# Redesigning a nanobody against a helix-turn-helix protein

The target was a helix-turn-helix domain-containing protein: MDESKNCMPEMAFLTLHKAAVYLGISPNTLYVWRHRRQGPPSFQMGRRVMYRISALDEWVDRQEMADSRSNPALNPLNCKPLRRTS

The starting nanobody, numbered sequentially along the chain, was: QVQLVESGGGLVQTGDSLRLSCAASGRTGPVKVMGWFRQAPGKERELVAAILTFVDMPYYADFAKGRFTISRDNAKNMLYLRMSSLKPEDTAVYYCAAKEGFLHFLRDGMYDYWGQGTQVTVSS

Every structure here was predicted, and every verdict on binding was computed from those models rather than measured.

Design 1. The change from Arg107 to Phe, in the nanobody's CDR3 loop, had a negative effect on predicted binding. Arginine had formed a salt bridge with Asp61 on a target helix, and with phenylalanine in its place the nanobody could not be placed reliably on the target. An uncharged ring cannot pair with a carboxylate as arginine does, so the missing charge was a likely cause. The starting sequence remained the working design.

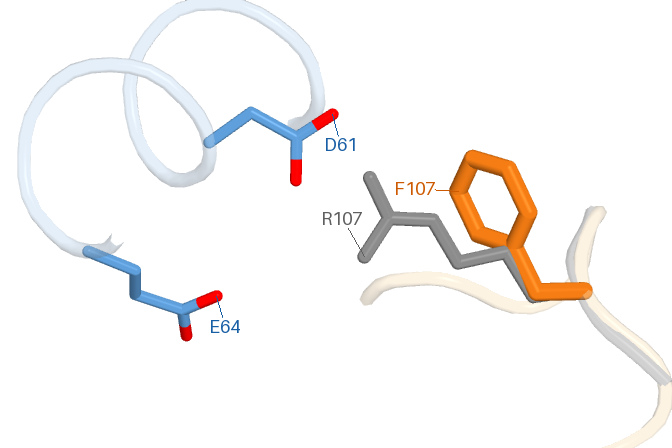
Arg107 to Phe is overlaid on the earlier pose, with the old side chain in gray, the new one in orange and the target's Asp61 and Glu64 in blue. The close-ups each come from a single predicted structure, whose polar contacts are dashed; a bond that most other predictions lack is treated as absent in the text.

Design 2. In the Phe54 to Leu variant, predicted recognition of the target was poorer. This CDR2 phenylalanine had rested against Lys18 and Val21 on a target helix, whereas the leucine version had no dependable binding position. Leucine is also hydrophobic, but it is smaller and lacks a flat face, which may have left it less able to cover the valine and the hydrocarbon part of the lysine. Phe54 stayed.

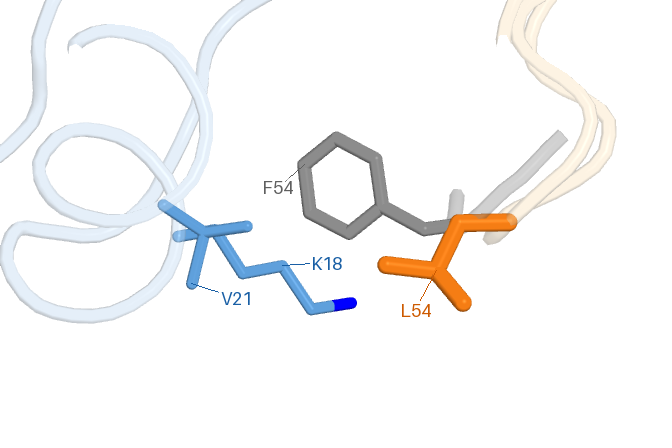
Phe54 to Leu is superimposed on the earlier pose beside the target's Lys18 and Val21.

Design 3. Changing Phe54 to Met seemed to diminish modelled affinity. The prediction was too uncertain to say whether methionine still reached the target's Lys18 and Val21. With both a branched and a flexible replacement falling short, the patch appeared to need more than a greasy side chain, perhaps the breadth and rigidity of a ring. The change was dropped.

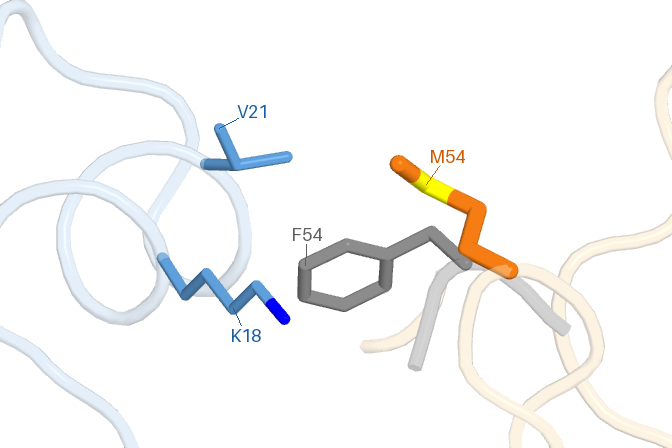
Phe54 to Met is laid onto the earlier pose with target residues Lys18 and Val21.

Design 4. The effect of Leu52 to Ala, also in CDR2, on computed binding was negative. Leucine had leaned against the target's Tyr22, a helix residue also touched by the nanobody's Phe102, Leu103 and Phe105. The alanine variant gave no trustworthy complex. Cutting the side chain back to a methyl group probably left a gap in the hydrophobic cluster around that tyrosine, and leucine was retained.

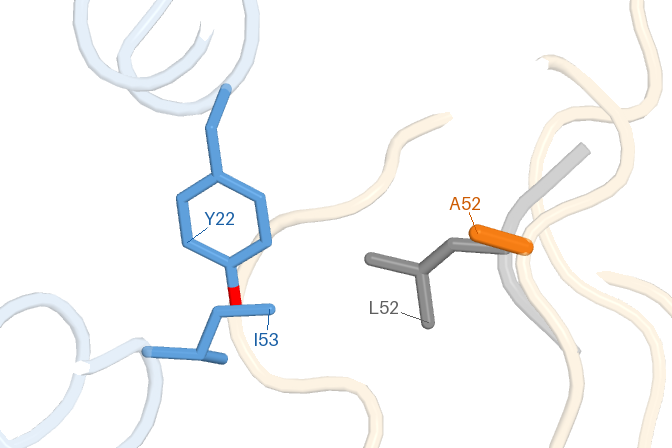
Leu52 to Ala is overlaid on the earlier pose near the target's Tyr22 and Ile53.

Design 5. With Leu52 changed to Ile, the nanobody was predicted to recognize the target less well. Leucine's contact with the target's Tyr22 gave way to an uncertain placement of the whole binder. The two side chains are isomers, so shape was a more plausible explanation than size: isoleucine branches closer to the backbone and may have presented a less suitable surface to the ring. The working design was unchanged.

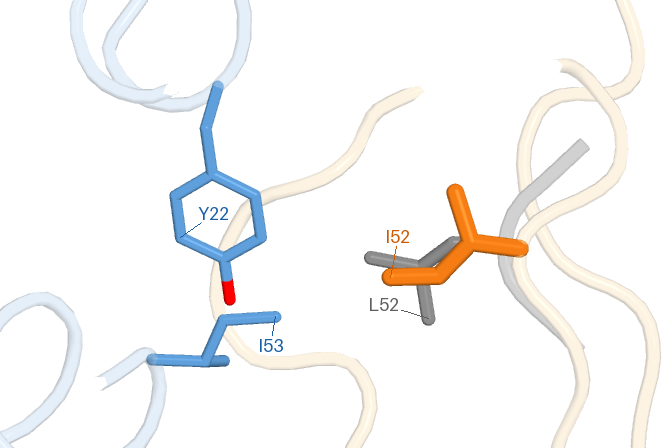
Leu52 to Ile is superimposed on the earlier pose with target residues Tyr22 and Ile53.

Design 6. Changing Phe102 to Ile in CDR3 appeared to lower predicted affinity. Phenylalanine had lain against the target's Tyr22, with a backbone hydrogen bond also linking the two residues. No reliable arrangement emerged for isoleucine. It could have made the same backbone bond in principle, so the loss of aromatic surface, or a shift in the loop caused by its branching, may have been responsible. It was not kept.

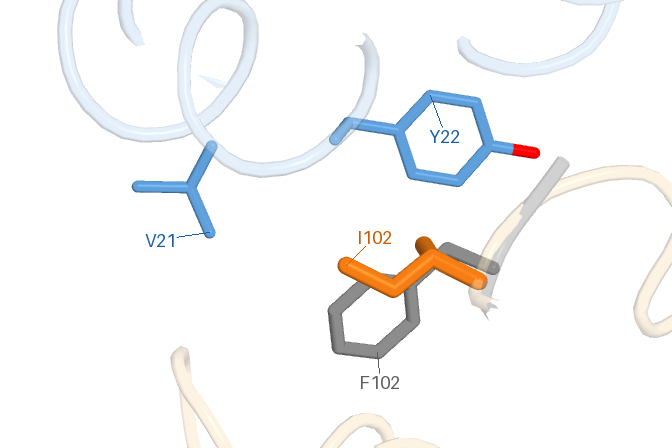
Phe102 to Ile is shown beside the target's Val21 and Tyr22.

Design 7. The effect of Phe102 to Tyr on predicted binding was positive. The new ring touched the target's Val21 as well as Tyr22, although the backbone hydrogen bond from position 102 disappeared. Elsewhere in the nanobody, Phe54 gained contact with Tyr22, and His104 made a backbone hydrogen bond to that same tyrosine while losing its hydrogen bond to the target's Asp61. Keeping the ring and adding a hydroxyl seemed to let the loops settle more fully around this helix, though no bond from the hydroxyl itself was evident. This became the working design.

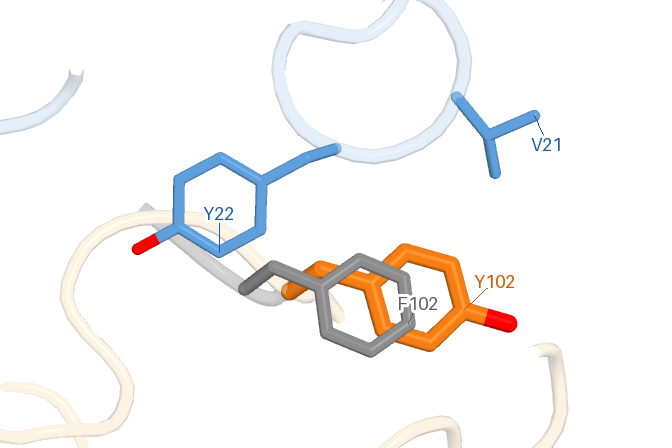
Phe102 to Tyr is shown with target residues Val21 and Tyr22.

Design 8. In the Leu103 to Arg variant, modelled recognition of the target was far poorer. In the working design this CDR3 leucine had sat against the target's Tyr22, but with arginine the complex had no well-defined geometry. Although the target has acidic residues nearby, the position lay in a largely nonpolar patch, where a long, charged side chain was probably hard to accommodate. The change was discarded.

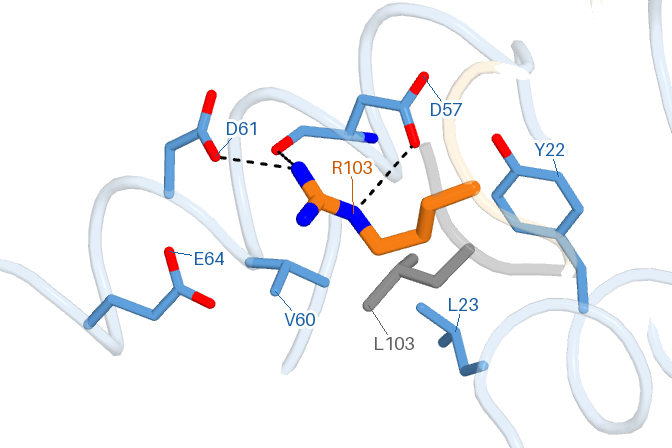
Leu103 to Arg is shown among the target's Tyr22, Leu23, Asp57, Val60, Asp61 and Glu64.

Design 9. Changing Leu103 to Val seemed to enhance predicted affinity. Where leucine had touched the target's Tyr22, the smaller valine nestled against Tyr22, Leu23 and Val60. The nanobody also recovered the backbone hydrogen bond from position 102 to Tyr22 and the hydrogen bond from His104 to the target's Asp61, though His104 lost contact with Val60. Taken with the arginine result, this suggested that a compact hydrophobic residue let the loop sit more snugly. Val103 joined Tyr102 in the working design.

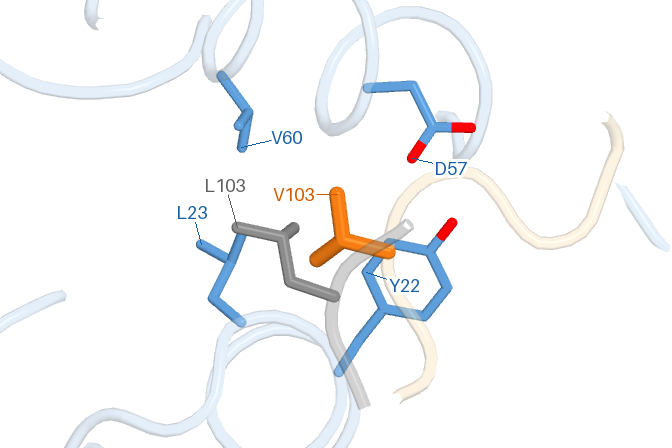
Leu103 to Val is shown with the target's Tyr22, Leu23, Asp57 and Val60.

Design 10. The effect of His104 to Ser on computed binding was strongly negative. This CDR3 histidine had rested on the target's Asp57, shared a backbone hydrogen bond with it, and hydrogen bonded to Asp61. The serine variant could not be positioned with any confidence. Serine can form hydrogen bonds too, but it was probably too short to span acidic residues a helical turn apart. His104 was retained.

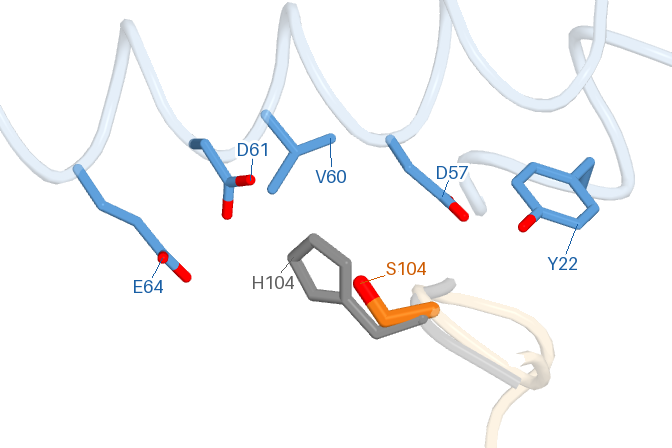
His104 to Ser is overlaid on the earlier pose amid the target's Tyr22, Asp57, Val60, Asp61 and Glu64.

Design 11. With Arg107 changed to Thr, recognition of the target was predicted to be much poorer. Arginine had still been paired with the target's Asp61, and threonine left the binding mode unresolved. A small polar residue had now fared badly here, as had a large aromatic one, which pointed to positive charge and reach as the properties that mattered. Arginine stayed.

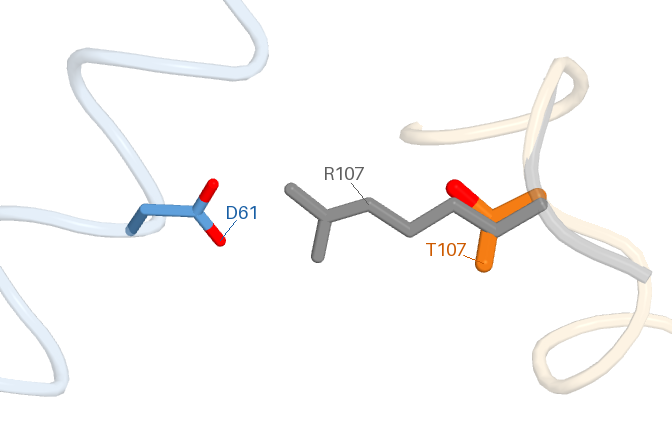
Arg107 to Thr is laid onto the earlier pose next to the target's Asp61.

Design 12. Changing Leu52 to Tyr appeared to diminish modelled affinity sharply. Leucine had maintained its contact with the target's Tyr22 through the accepted changes, but the tyrosine variant yielded no convincing fit. Aromatic rings often interact well when they have room and a suitable angle. Here the extra bulk may have crowded the cluster, or buried a hydroxyl without a partner. The change was set aside.

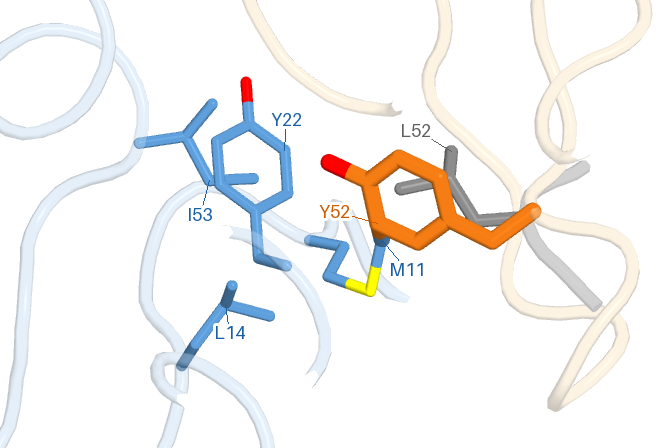
Leu52 to Tyr is shown with the target's Met11, Leu14, Tyr22 and Ile53.

Design 13. The change from Phe105 to Tyr had a large negative effect on predicted binding. This CDR3 ring had contacted the target's Tyr22 and Ile53, and with a hydroxyl added the model no longer settled on a clear complex. The same substitution had helped at position 102, so the surroundings presumably made the difference. The tip of Phe105 may have faced a tight, nonpolar space with no room or partner for an oxygen. Phenylalanine was kept.

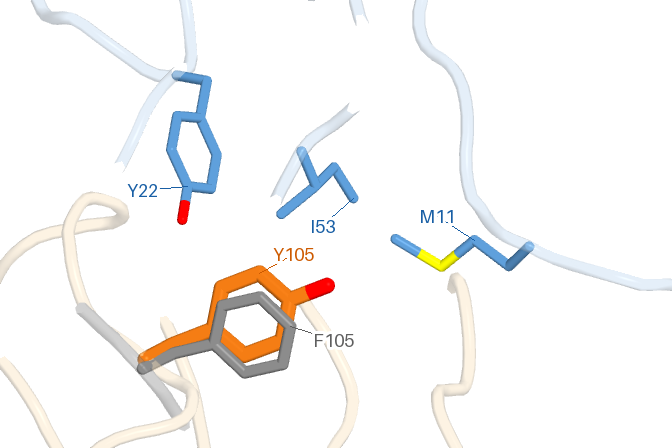
Phe105 to Tyr is superimposed on the earlier pose near the target's Met11, Tyr22 and Ile53.

Design 14. In the Leu52 to Ser variant, computed recognition of the target was far poorer. A small polar group replaced the side chain that had met the target's Tyr22, and the resulting placement was too doubtful to interpret. Alanine, isoleucine, tyrosine and serine had all lost to leucine, suggesting that the site depended on its particular combination of size, shape and hydrophobicity. Leu52 remained.

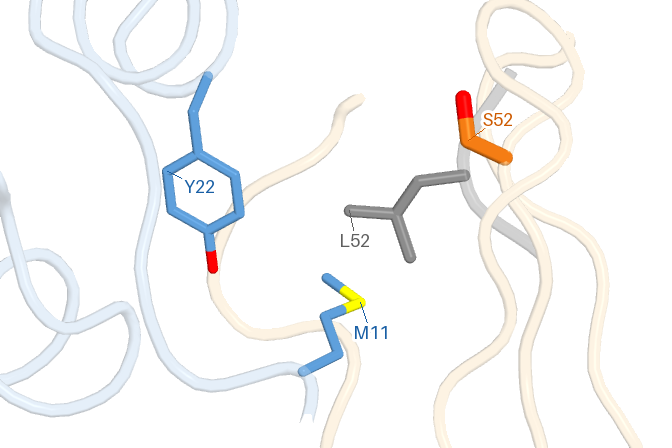
Leu52 to Ser is overlaid on the earlier pose with the target's Met11 and Tyr22.

Design 15. Changing His104 to Asn seemed to reduce predicted affinity greatly. Histidine had engaged the target's Asp57 and Asp61, while asparagine produced no dependable model of the interface. Asparagine can mimic some of histidine's hydrogen bonding, but like serine it is shorter and has no ring. Polarity alone was apparently not enough, and the working design kept its histidine.

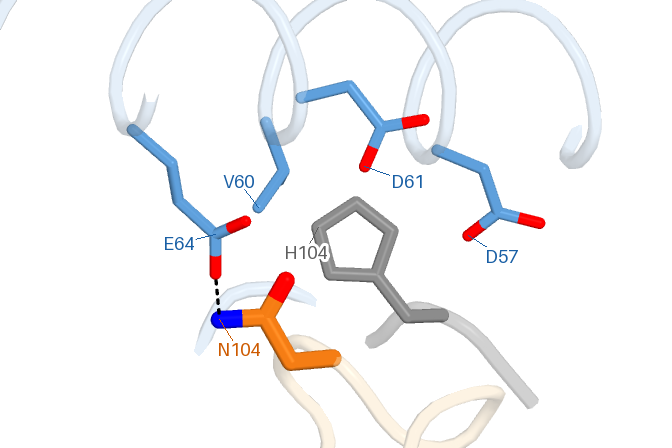
His104 to Asn is shown beside the target's Asp57, Val60, Asp61 and Glu64.

Design 16. The effect of Tyr102 to Met on modelled binding was negative. Methionine preserved the local contacts, touching the target's Val21 and Tyr22 and keeping the backbone hydrogen bond to Tyr22. The losses came in CDR2, where Phe54 no longer reached the target's Leu14 or Tyr22. The contacts at position 102 therefore did not explain the result, although a rigid ring there may have helped hold the neighboring loop against the target. Tyr102 stayed.

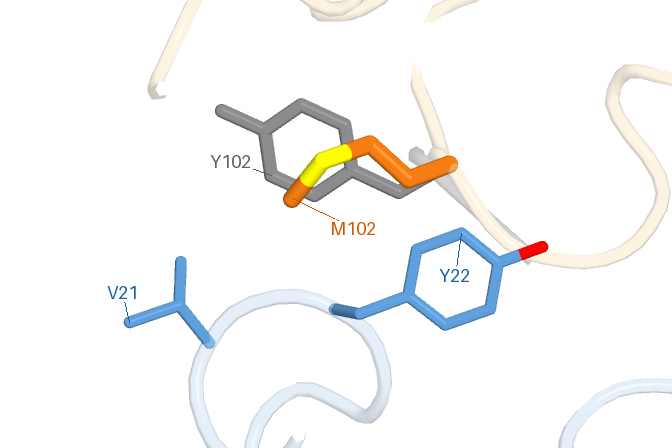
Tyr102 to Met is shown against the target's Val21 and Tyr22.

Design 17. In the Met110 to Arg variant, predicted recognition of the target was better. This CDR3 methionine had made no consistent contact with the target, whereas arginine formed a salt bridge with its Glu64. The nanobody's His104 also gained a hydrogen bond to the backbone of the target's Asp57 and regained contact with Val60. The new charge probably helped by extending the interface along the acidic helix face already engaged by His104 and Arg107. Arg110 was carried forward.

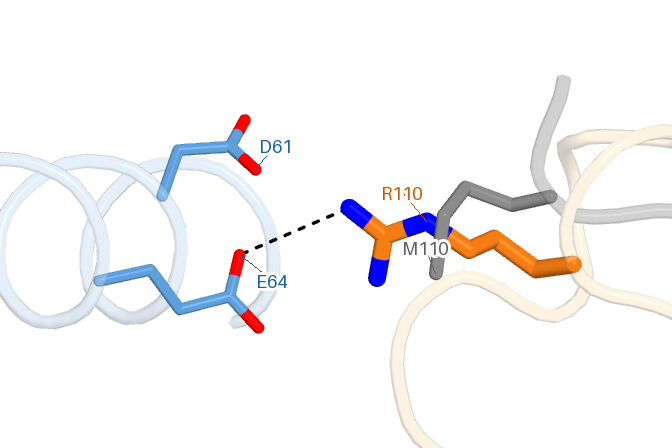
Met110 to Arg is shown with the target's Asp61 and Glu64.

The best design overall combined Phe102 to Tyr, Leu103 to Val and Met110 to Arg, all in CDR3. It was predicted to bind far better than the starting nanobody, although confidence in its modelled interface was only moderate.

Its sequence was: QVQLVESGGGLVQTGDSLRLSCAASGRTGPVKVMGWFRQAPGKERELVAAILTFVDMPYYADFAKGRFTISRDNAKNMLYLRMSSLKPEDTAVYYCAAKEGYVHFLRDGRYDYWGQGTQVTVSS

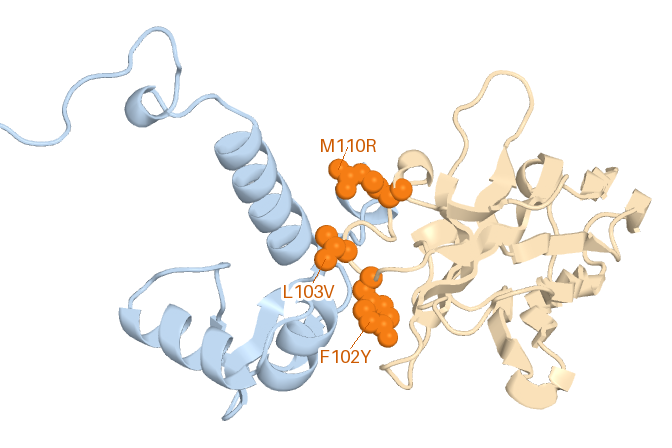
The whole final complex is shown with the target in pale blue, the nanobody in pale orange and the side chains that differ from the start as orange spheres.

The predictions favored a close hydrophobic fit around the target's Tyr22. On the nanobody, that meant leucine at 52, phenylalanine at 54 to cover the target's Leu14, Lys18 and Val21 as well, and phenylalanine at 105 to reach the target's Ile53. Position 102 did best with an aromatic ring, tyrosine ahead of phenylalanine, and position 103 with a compact valine against the target's Leu23 and Val60. The nanobody's Tyr59 also touched the target's Met11, but was never varied.

Beside that cluster, the predictions favored partners for the target's acidic stripe of Asp57, Asp61 and Glu64: histidine at nanobody position 104 for packing and hydrogen bonds, and arginines at 107 and 110 for salt bridges. They argued against removing the rings at 54, 102 or 104, resizing or reshaping Leu52, giving up the charge at 107, and putting a bulky charge at 103 or a hydroxyl on Phe105.